Nanobody design against a RelE family toxin

The target is a type II toxin-antitoxin system RelE family toxin from Alphaproteobacteria: MSGELYGYAYSEAALKFLETAVPAKIRVQIKQRVEALTSNATPPGCKKLHAVTDGEHPVYRVRQGDYRILYSVRGNPHQIVILDIGHRKDIYR

The starting nanobody, numbered sequentially along its chain, is: DVQLVESGGGLVQPGGSLRLSCAASESLSGLGSLAWYRQGPGEQRELVAVITSSRRKLYADSVKGRFTISRDNAKNMVYLLMSNLRPEDTAVYYCNRLDGEPWGQGTQVTVSS

This is the structural model for those sequences.
């Protein structure tokens, strides 16, 4: 709480994917990655999607293993919104 | 590997419309966000539109109000409906997962009078 700059929220689709399609070990890692964004919304390895915005808000992507986390960074209030989570390829085959 | 094959490009006059299609070799479920990119003559490939798995749509400022991205997960298809086309929209258009590889051959869109 104290010292954090941002809140965070998952979109319904991202949360459902995380709970139903991501192995439990990786799910924990993704949740930790997302929580880290609250104290640094643009960590090393993030990529700004320069051409697009979520409304007026900038959009970024970070990776956790073979997963990509798409998020927007909002001010007033300061909030990270997880827009989507996806895998870079078919997990099996 | 997921393969994405673009089609629907062509020659149109300014103000015209085109619908691009992108057929995926695998289910779109689980891939997350999908995107259209374009590369104009002598330019770098740039992101044009993104559609999330919940069908939230994000657009580059240059195409807002003119282009519509959509996806049909049941048919493994992504679409880009382009309206009110202008010469600066001339490019090879590519479909991919967000930040994905490899790239397909693309589909050429040429807007000229």
């Amino acid at each position: 709480m104290s010292g954090e700059l941002y809140g965070y929220a998952y979109s319904e689709a991202a949360l459902k994917f995380l709970e139903t399609a991501v192995p439990a070990k990786i799910r924990v890692q993704i949740k930790q990655r997302v929580e880290a964004l609250t104290s640094n919304a643009t960590p090393p390895g993030c990529k700004k999607l320069h051409a697009v915005t979520d409304g007026e808000h900038p959009v970024y992507r970070v990776r956790q293993g073979d997963y990509r986390i798409l998020y927007s960074v909002r001010g007033n209030p300061h909030q990270i919104v997880i827009l989507d989570i996806g895998h870079r390829k078919d997990i099996y085959r | 590997d997921v393969q994405l094959v673009e089609s629907g490009g062509g020659l149109v006059q300014p103000g015209g419309s085109l619908r691009l299609s992108c057929a995926a070799s695998e289910s779109l479920s689980g891939l997350g966000s999908l995107a259209w990119y374009r590369q104009g003559p002598g330019e770098q490939r740039e992101l044009v539109a993104v559609i999330t798995s919940s069908r939230r749509k994000l657009y580059a400022d240059s195409v807002k109000g003119r282009f519509t991205i959509s996806r049909d997960n049941a048919k493994n298809m992504v679409y880009l409906l382009m309206s009110n086309l202008r010469p600066e929209d001339t490019a090879v258009y590519y479909c991919n997962r967000l930040d994905g590889e490899p790239w397909g051959q693309g589909t050429q869109v040429t807007v000229s009078s």

All structures and binding effects described here are model predictions, not experimental findings.

Round 1 swaps Leu58 to Ser in the binder's CDR2, which is predicted to be very harmful. The leucine rests against the target's Val52, Asp54 and Val59, and with serine no reliable binding mode emerges. A small polar side chain probably leaves this largely nonpolar patch uncovered.

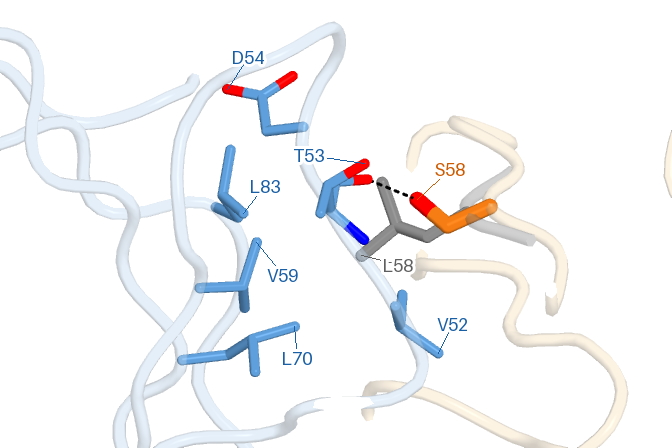
Leu58 to Ser near target Val52, Asp54 and Val59, with the old side chain gray, the new one orange and target residues blue. Only one of the repeated predictions is pictured each time, with dashes for its possible hydrogen bonds; the discussion ignores those that don't recur across predictions.

Round 2 tries Leu98 to Arg in CDR3, and the prediction is again very harmful. Leu98 sits against the target's Leu49 and Leu70, while the arginine variant cannot be placed with confidence. Burying a charge among leucines is likely too costly.

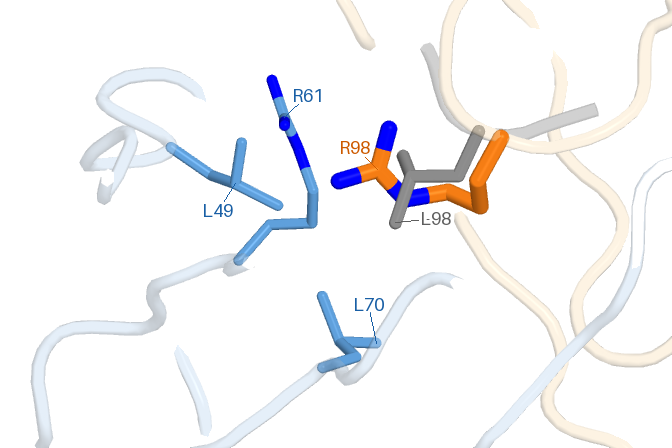
Leu98 to Arg beside target Leu49, Arg61 and Leu70.

Next door, Asp99 to Leu is predicted to be highly harmful in round 3. The aspartate forms salt bridges with the target's Lys47, Arg61 and Arg63, and its backbone hydrogen-bonds to Arg68. Leucine offers that basic cluster no countercharge, which may be why the modelled complex becomes uncertain.

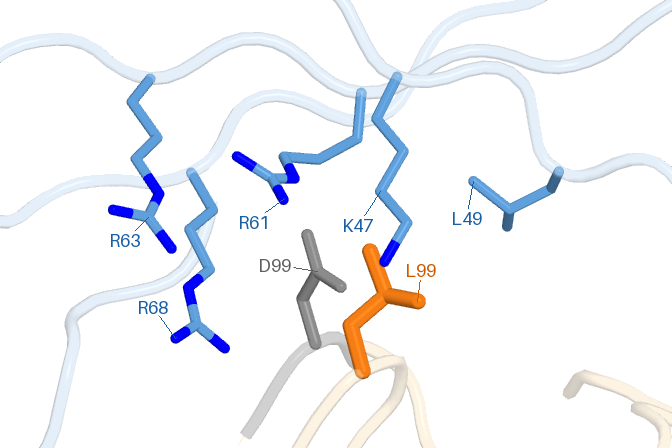
Asp99 to Leu among target Lys47, Arg61, Arg63 and Arg68.

Round 4 combines Thr52 to Pro with Ser53 to Asp in CDR2, a pair predicted to be very harmful. In the parent, the best design so far, Thr52 leans on the target's Asp84 and Ser53 hydrogen-bonds to it. The variant has no dependable pose. Proline could distort the loop and aspartate could repel Asp84, but their effects cannot be separated.

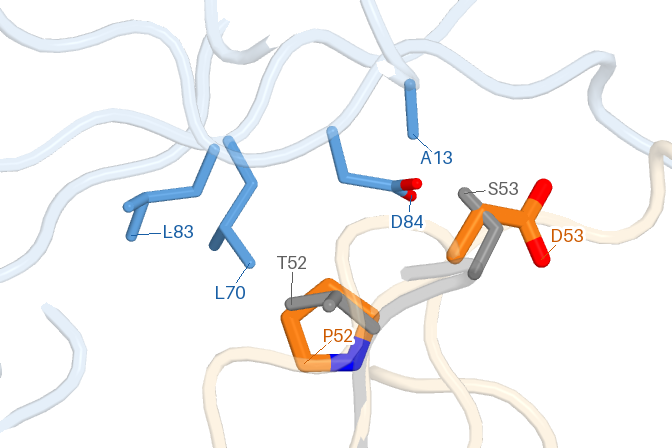
Thr52 to Pro and Ser53 to Asp near target Leu83 and Asp84.

In round 5, Ser33 to Asp in CDR1 and Ser53 to Arg are together predicted to be harmful. Both serines hydrogen-bond to the target's Asp84. Asp33 instead puts a like charge beside it, and Arg53 lies against the target's Phe17. The binder shifts, and its Gly30 loses a backbone hydrogen bond to the target's His87. Either swap could be responsible.

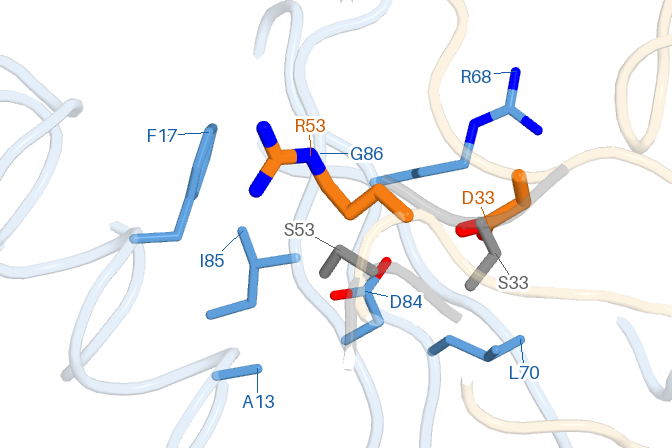
Ser33 to Asp and Ser53 to Arg with target Phe17 and Asp84.

Round 6 swaps Thr52 to Arg, with a strongly harmful predicted effect. The threonine's contact with the target's Asp84 gives way to a complex too uncertain to interpret. A positive charge might seem to suit Asp84, but arginine may be too long for the space.

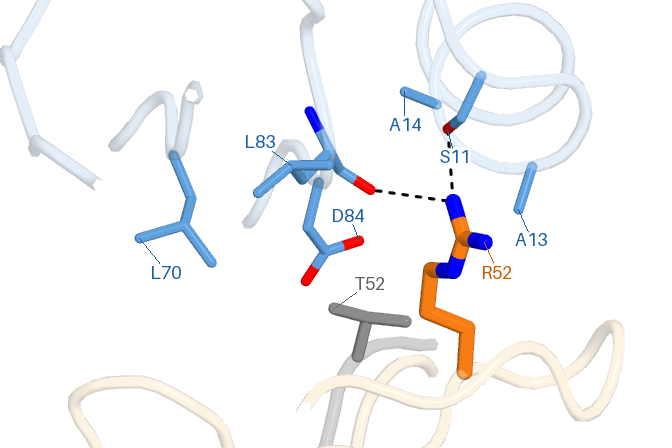
Thr52 to Arg near target Ala13, Leu83 and Asp84.

Asp99 to Trp, in round 7, is predicted to be harmful. The ring lies against the target's Leu49, Arg61, Arg68 and Leu70, but the salt bridges disappear, and the binder's Gly30 and Ser53 lose backbone hydrogen bonds. The added packing may explain why tryptophan fares less badly than leucine, though it does not replace the charge.

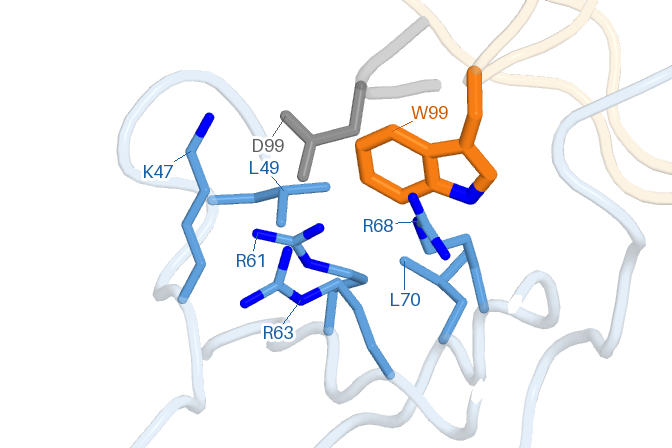
Asp99 to Trp among target Lys47, Leu49, Arg61 and Arg68.

Round 8 makes Tyr59 to His in CDR2. It is predicted to be harmless, though no improvement, and the parent stays. Both rings only graze the target's Ala51 and Val52, so this position seems to contribute little.

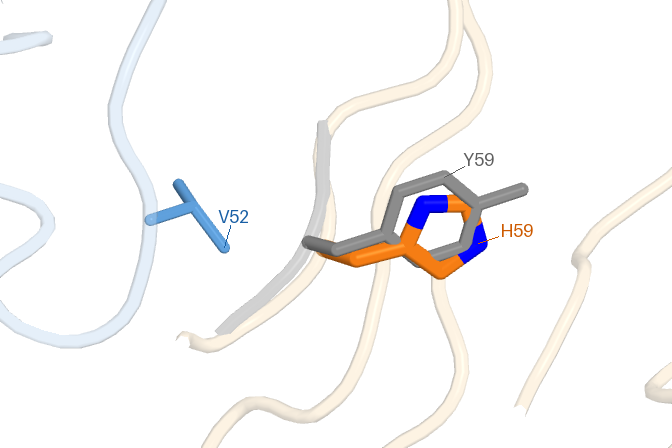
Tyr59 to His beside target Val52.

For round 9, Ser54 to Gly in CDR2 is predicted to be very helpful, and it becomes the parent. Either residue merely brushes the target's Ala13. Elsewhere, the binder's Glu26 settles against the target's Asp90, and its Ala60 leaves the target's Ala51. These contacts do not explain so large a gain, though glycine may let the loop turn more easily.

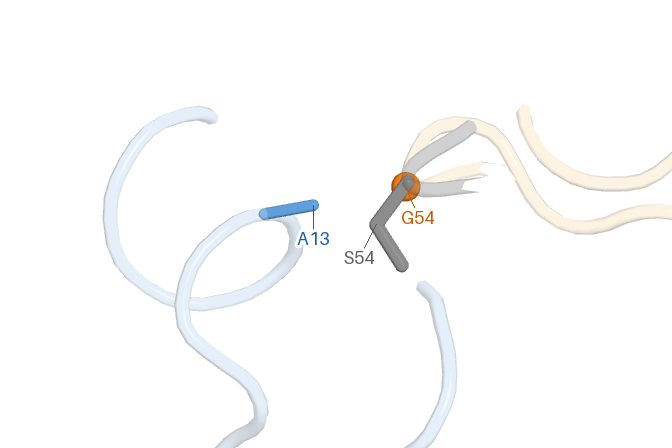
Ser54 to Gly beside target Ala13.

Round 10 pairs Gly30 to Ile with Ser33 to Asp in CDR1, and the predicted result is very harmful. Ile30 loses glycine's backbone hydrogen bond to the target's His87 and only skims Lys89. Asp33 gains a salt bridge to the target's Arg68 but trades serine's hydrogen bonds to Asp84 for a like-charge encounter, and the binder shifts. Repulsion is a plausible contributor, although Asp33 is never tested alone.

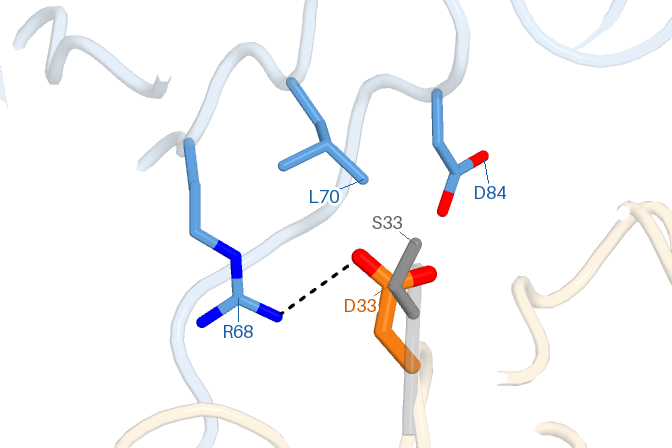
Ser33 to Asp with target Arg68, Leu70 and Asp84.

Round 11 swaps Ser33 to Pro, which is predicted to be helpful and is carried forward. Proline gives up the hydrogen bonds to the target's Asp84 and nestles against that residue and Leu70. The binder's Val2 also gains backbone hydrogen bonds to the target's Asp90 and Tyr92, while Glu26 moves away from the like-charged Asp90. A compact, neutral ring apparently suits this spot better than a hydroxyl.

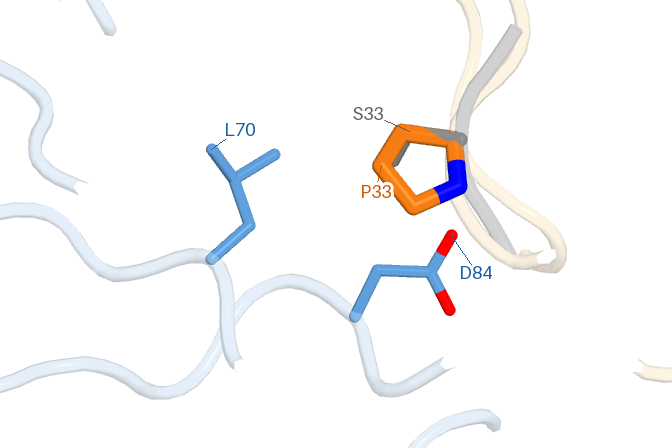
Ser33 to Pro against target Leu70 and Asp84.

A very harmful effect is predicted for round 12, Gly32 to Asp in CDR1. Glycine makes only glancing contact with the target strand from Asp84 to Gly86, whereas aspartate brings a negative charge close to Asp84. The binder's Val2 also loses its new backbone bonds. Repulsion and crowding may both contribute.

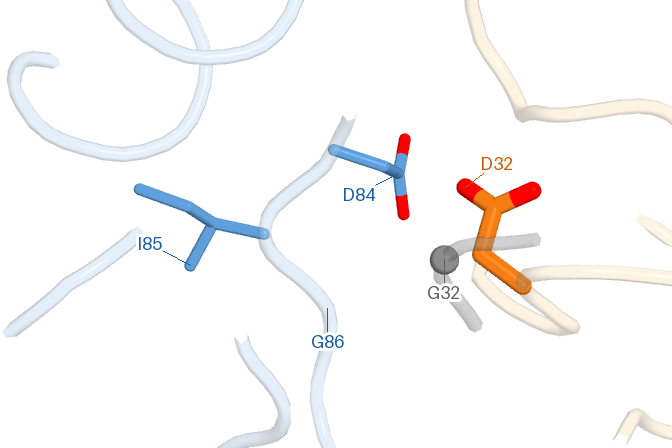
Gly32 to Asp beside target Asp84, Ile85 and Gly86.

In round 13, Asn96 to Ile in CDR3 is predicted to be severely harmful. Asparagine lightly touches the target's Ile91 and Arg93, and isoleucine makes no stable contact. The binder's Val2 and Gln3 lose contacts with the target's Tyr92, and Leu4 leaves Ile91. The damage therefore looks indirect, perhaps through a change in loop shape.

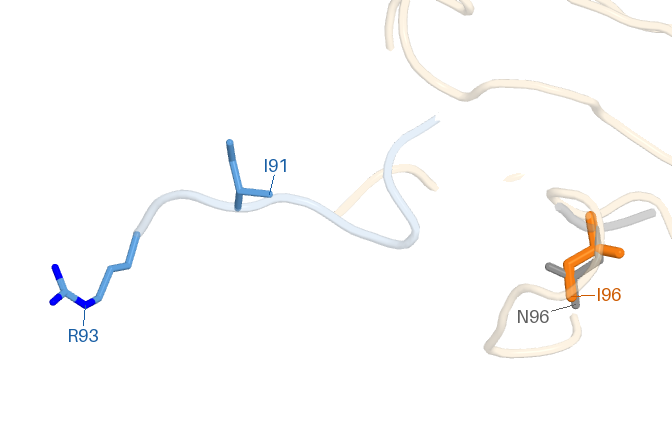
Asn96 to Ile near target Ile91 and Arg93.

Round 14, Asp99 to Gly, is also predicted to be very harmful. Glycine keeps the backbone hydrogen bond to the target's Arg68 but loses the parent's salt bridges to Lys47 and Arg61. With leucine, tryptophan and glycine all falling short, the negative charge seems to be what matters.

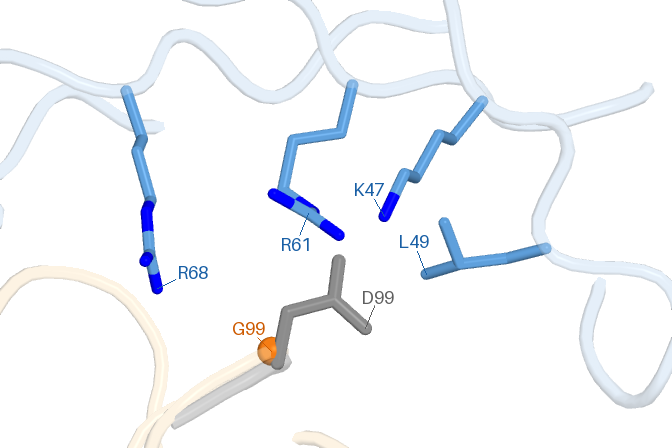
Asp99 to Gly near target Lys47, Arg61 and Arg68.

Round 15 swaps Pro102 to Thr in CDR3, and the prediction is harmful. Proline rests on the target's Ile91 and makes a backbone hydrogen bond to Arg93. Threonine holds neither contact, and the binder's Val2 loses its backbone bonds to the target's Asp90 and Tyr92. A polar side chain may be a poor partner for Ile91.

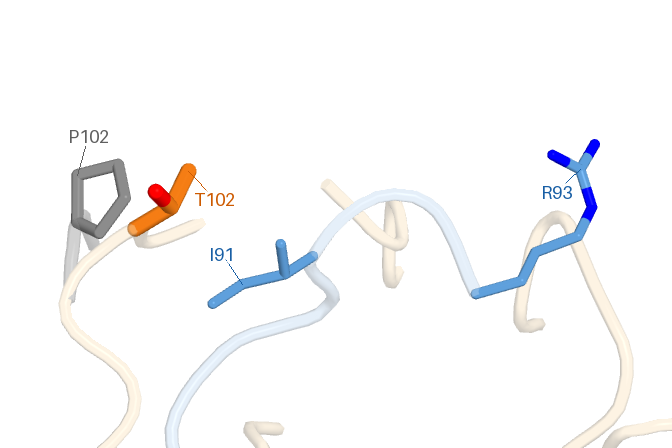
Pro102 to Thr near target Ile91 and Arg93.

Round 16 combines Tyr59 to Leu with Arg97 to Val in CDR3. The pair is predicted to be helpful and gives the new parent. Leu59, like tyrosine, hardly reaches the target. Arg97 hydrogen-bonds to the backbone of the target's Lys89 but sits near the like charges of Arg68 and Arg88, while valine packs against Ile91 instead. Trading repulsion for nonpolar contact is a plausible explanation, but neither swap is tested alone.

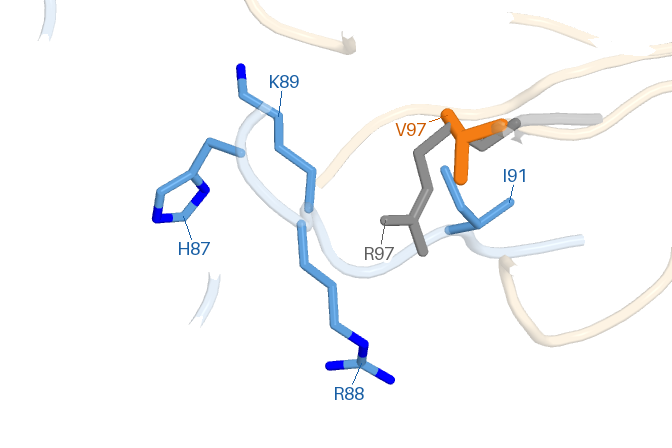
Arg97 to Val with target Arg88, Lys89 and Ile91.

Pro102 to Val, in round 17, is predicted to be harmless but no better, so proline stays. Valine keeps the packing on the target's Ile91, although the binder's Leu4, Glu6 and Cys95 lose their bonds to the target's Arg93. Since valine and threonine are similar in shape, the contrast suggests that this position needs nonpolar character more than proline's ring.

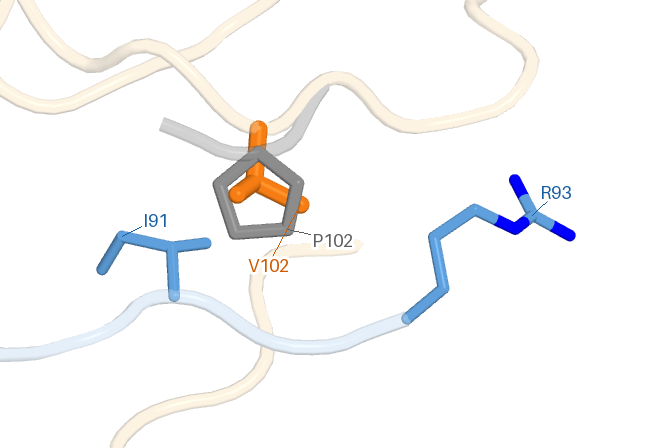
Pro102 to Val with target Ile91 and Arg93.

The best design comes from round 16 and carries Ser33 to Pro, Ser54 to Gly, Tyr59 to Leu and Arg97 to Val. It is predicted to bind far better than the start, with a confidently modelled interface.

Its sequence is: DVQLVESGGGLVQPGGSLRLSCAASESLSGLGPLAWYRQGPGEQRELVAVITSGRRKLLADSVKGRFTISRDNAKNMVYLLMSNLRPEDTAVYYCNVLDGEPWGQGTQVTVSS

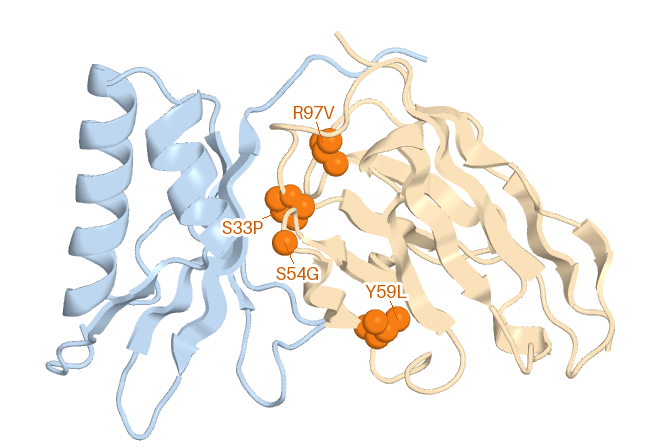
The final complex, with the target pale blue, the binder pale orange and side chains that differ from the start as orange spheres.

Against this target, the predictions favor an acidic residue at binder position 99, facing the target's Lys47 and Arg61. They also favor leucines at binder positions 58 and 98, the former covering the target's Val52 and Val59 and the latter its Leu49 and Leu70. Around the target's Asp84, compact neutral binder residues do best: Gly32, Pro33, Thr52 and the hydrogen-bonding Ser53, with Gly54 in the same CDR2 loop. The target's C-terminal tail is best met by nonpolar side chains at binder position 102 and probably 97, against Ile91, and by backbone pairing with the binder's N-terminus.

The predictions argue against acids near the target's Asp84, arginine at binder positions 52 or 98, and any loss of the charge at 99. The binder's Asn96 is worth keeping despite its light contact, whereas its position 59 appears tolerant of change.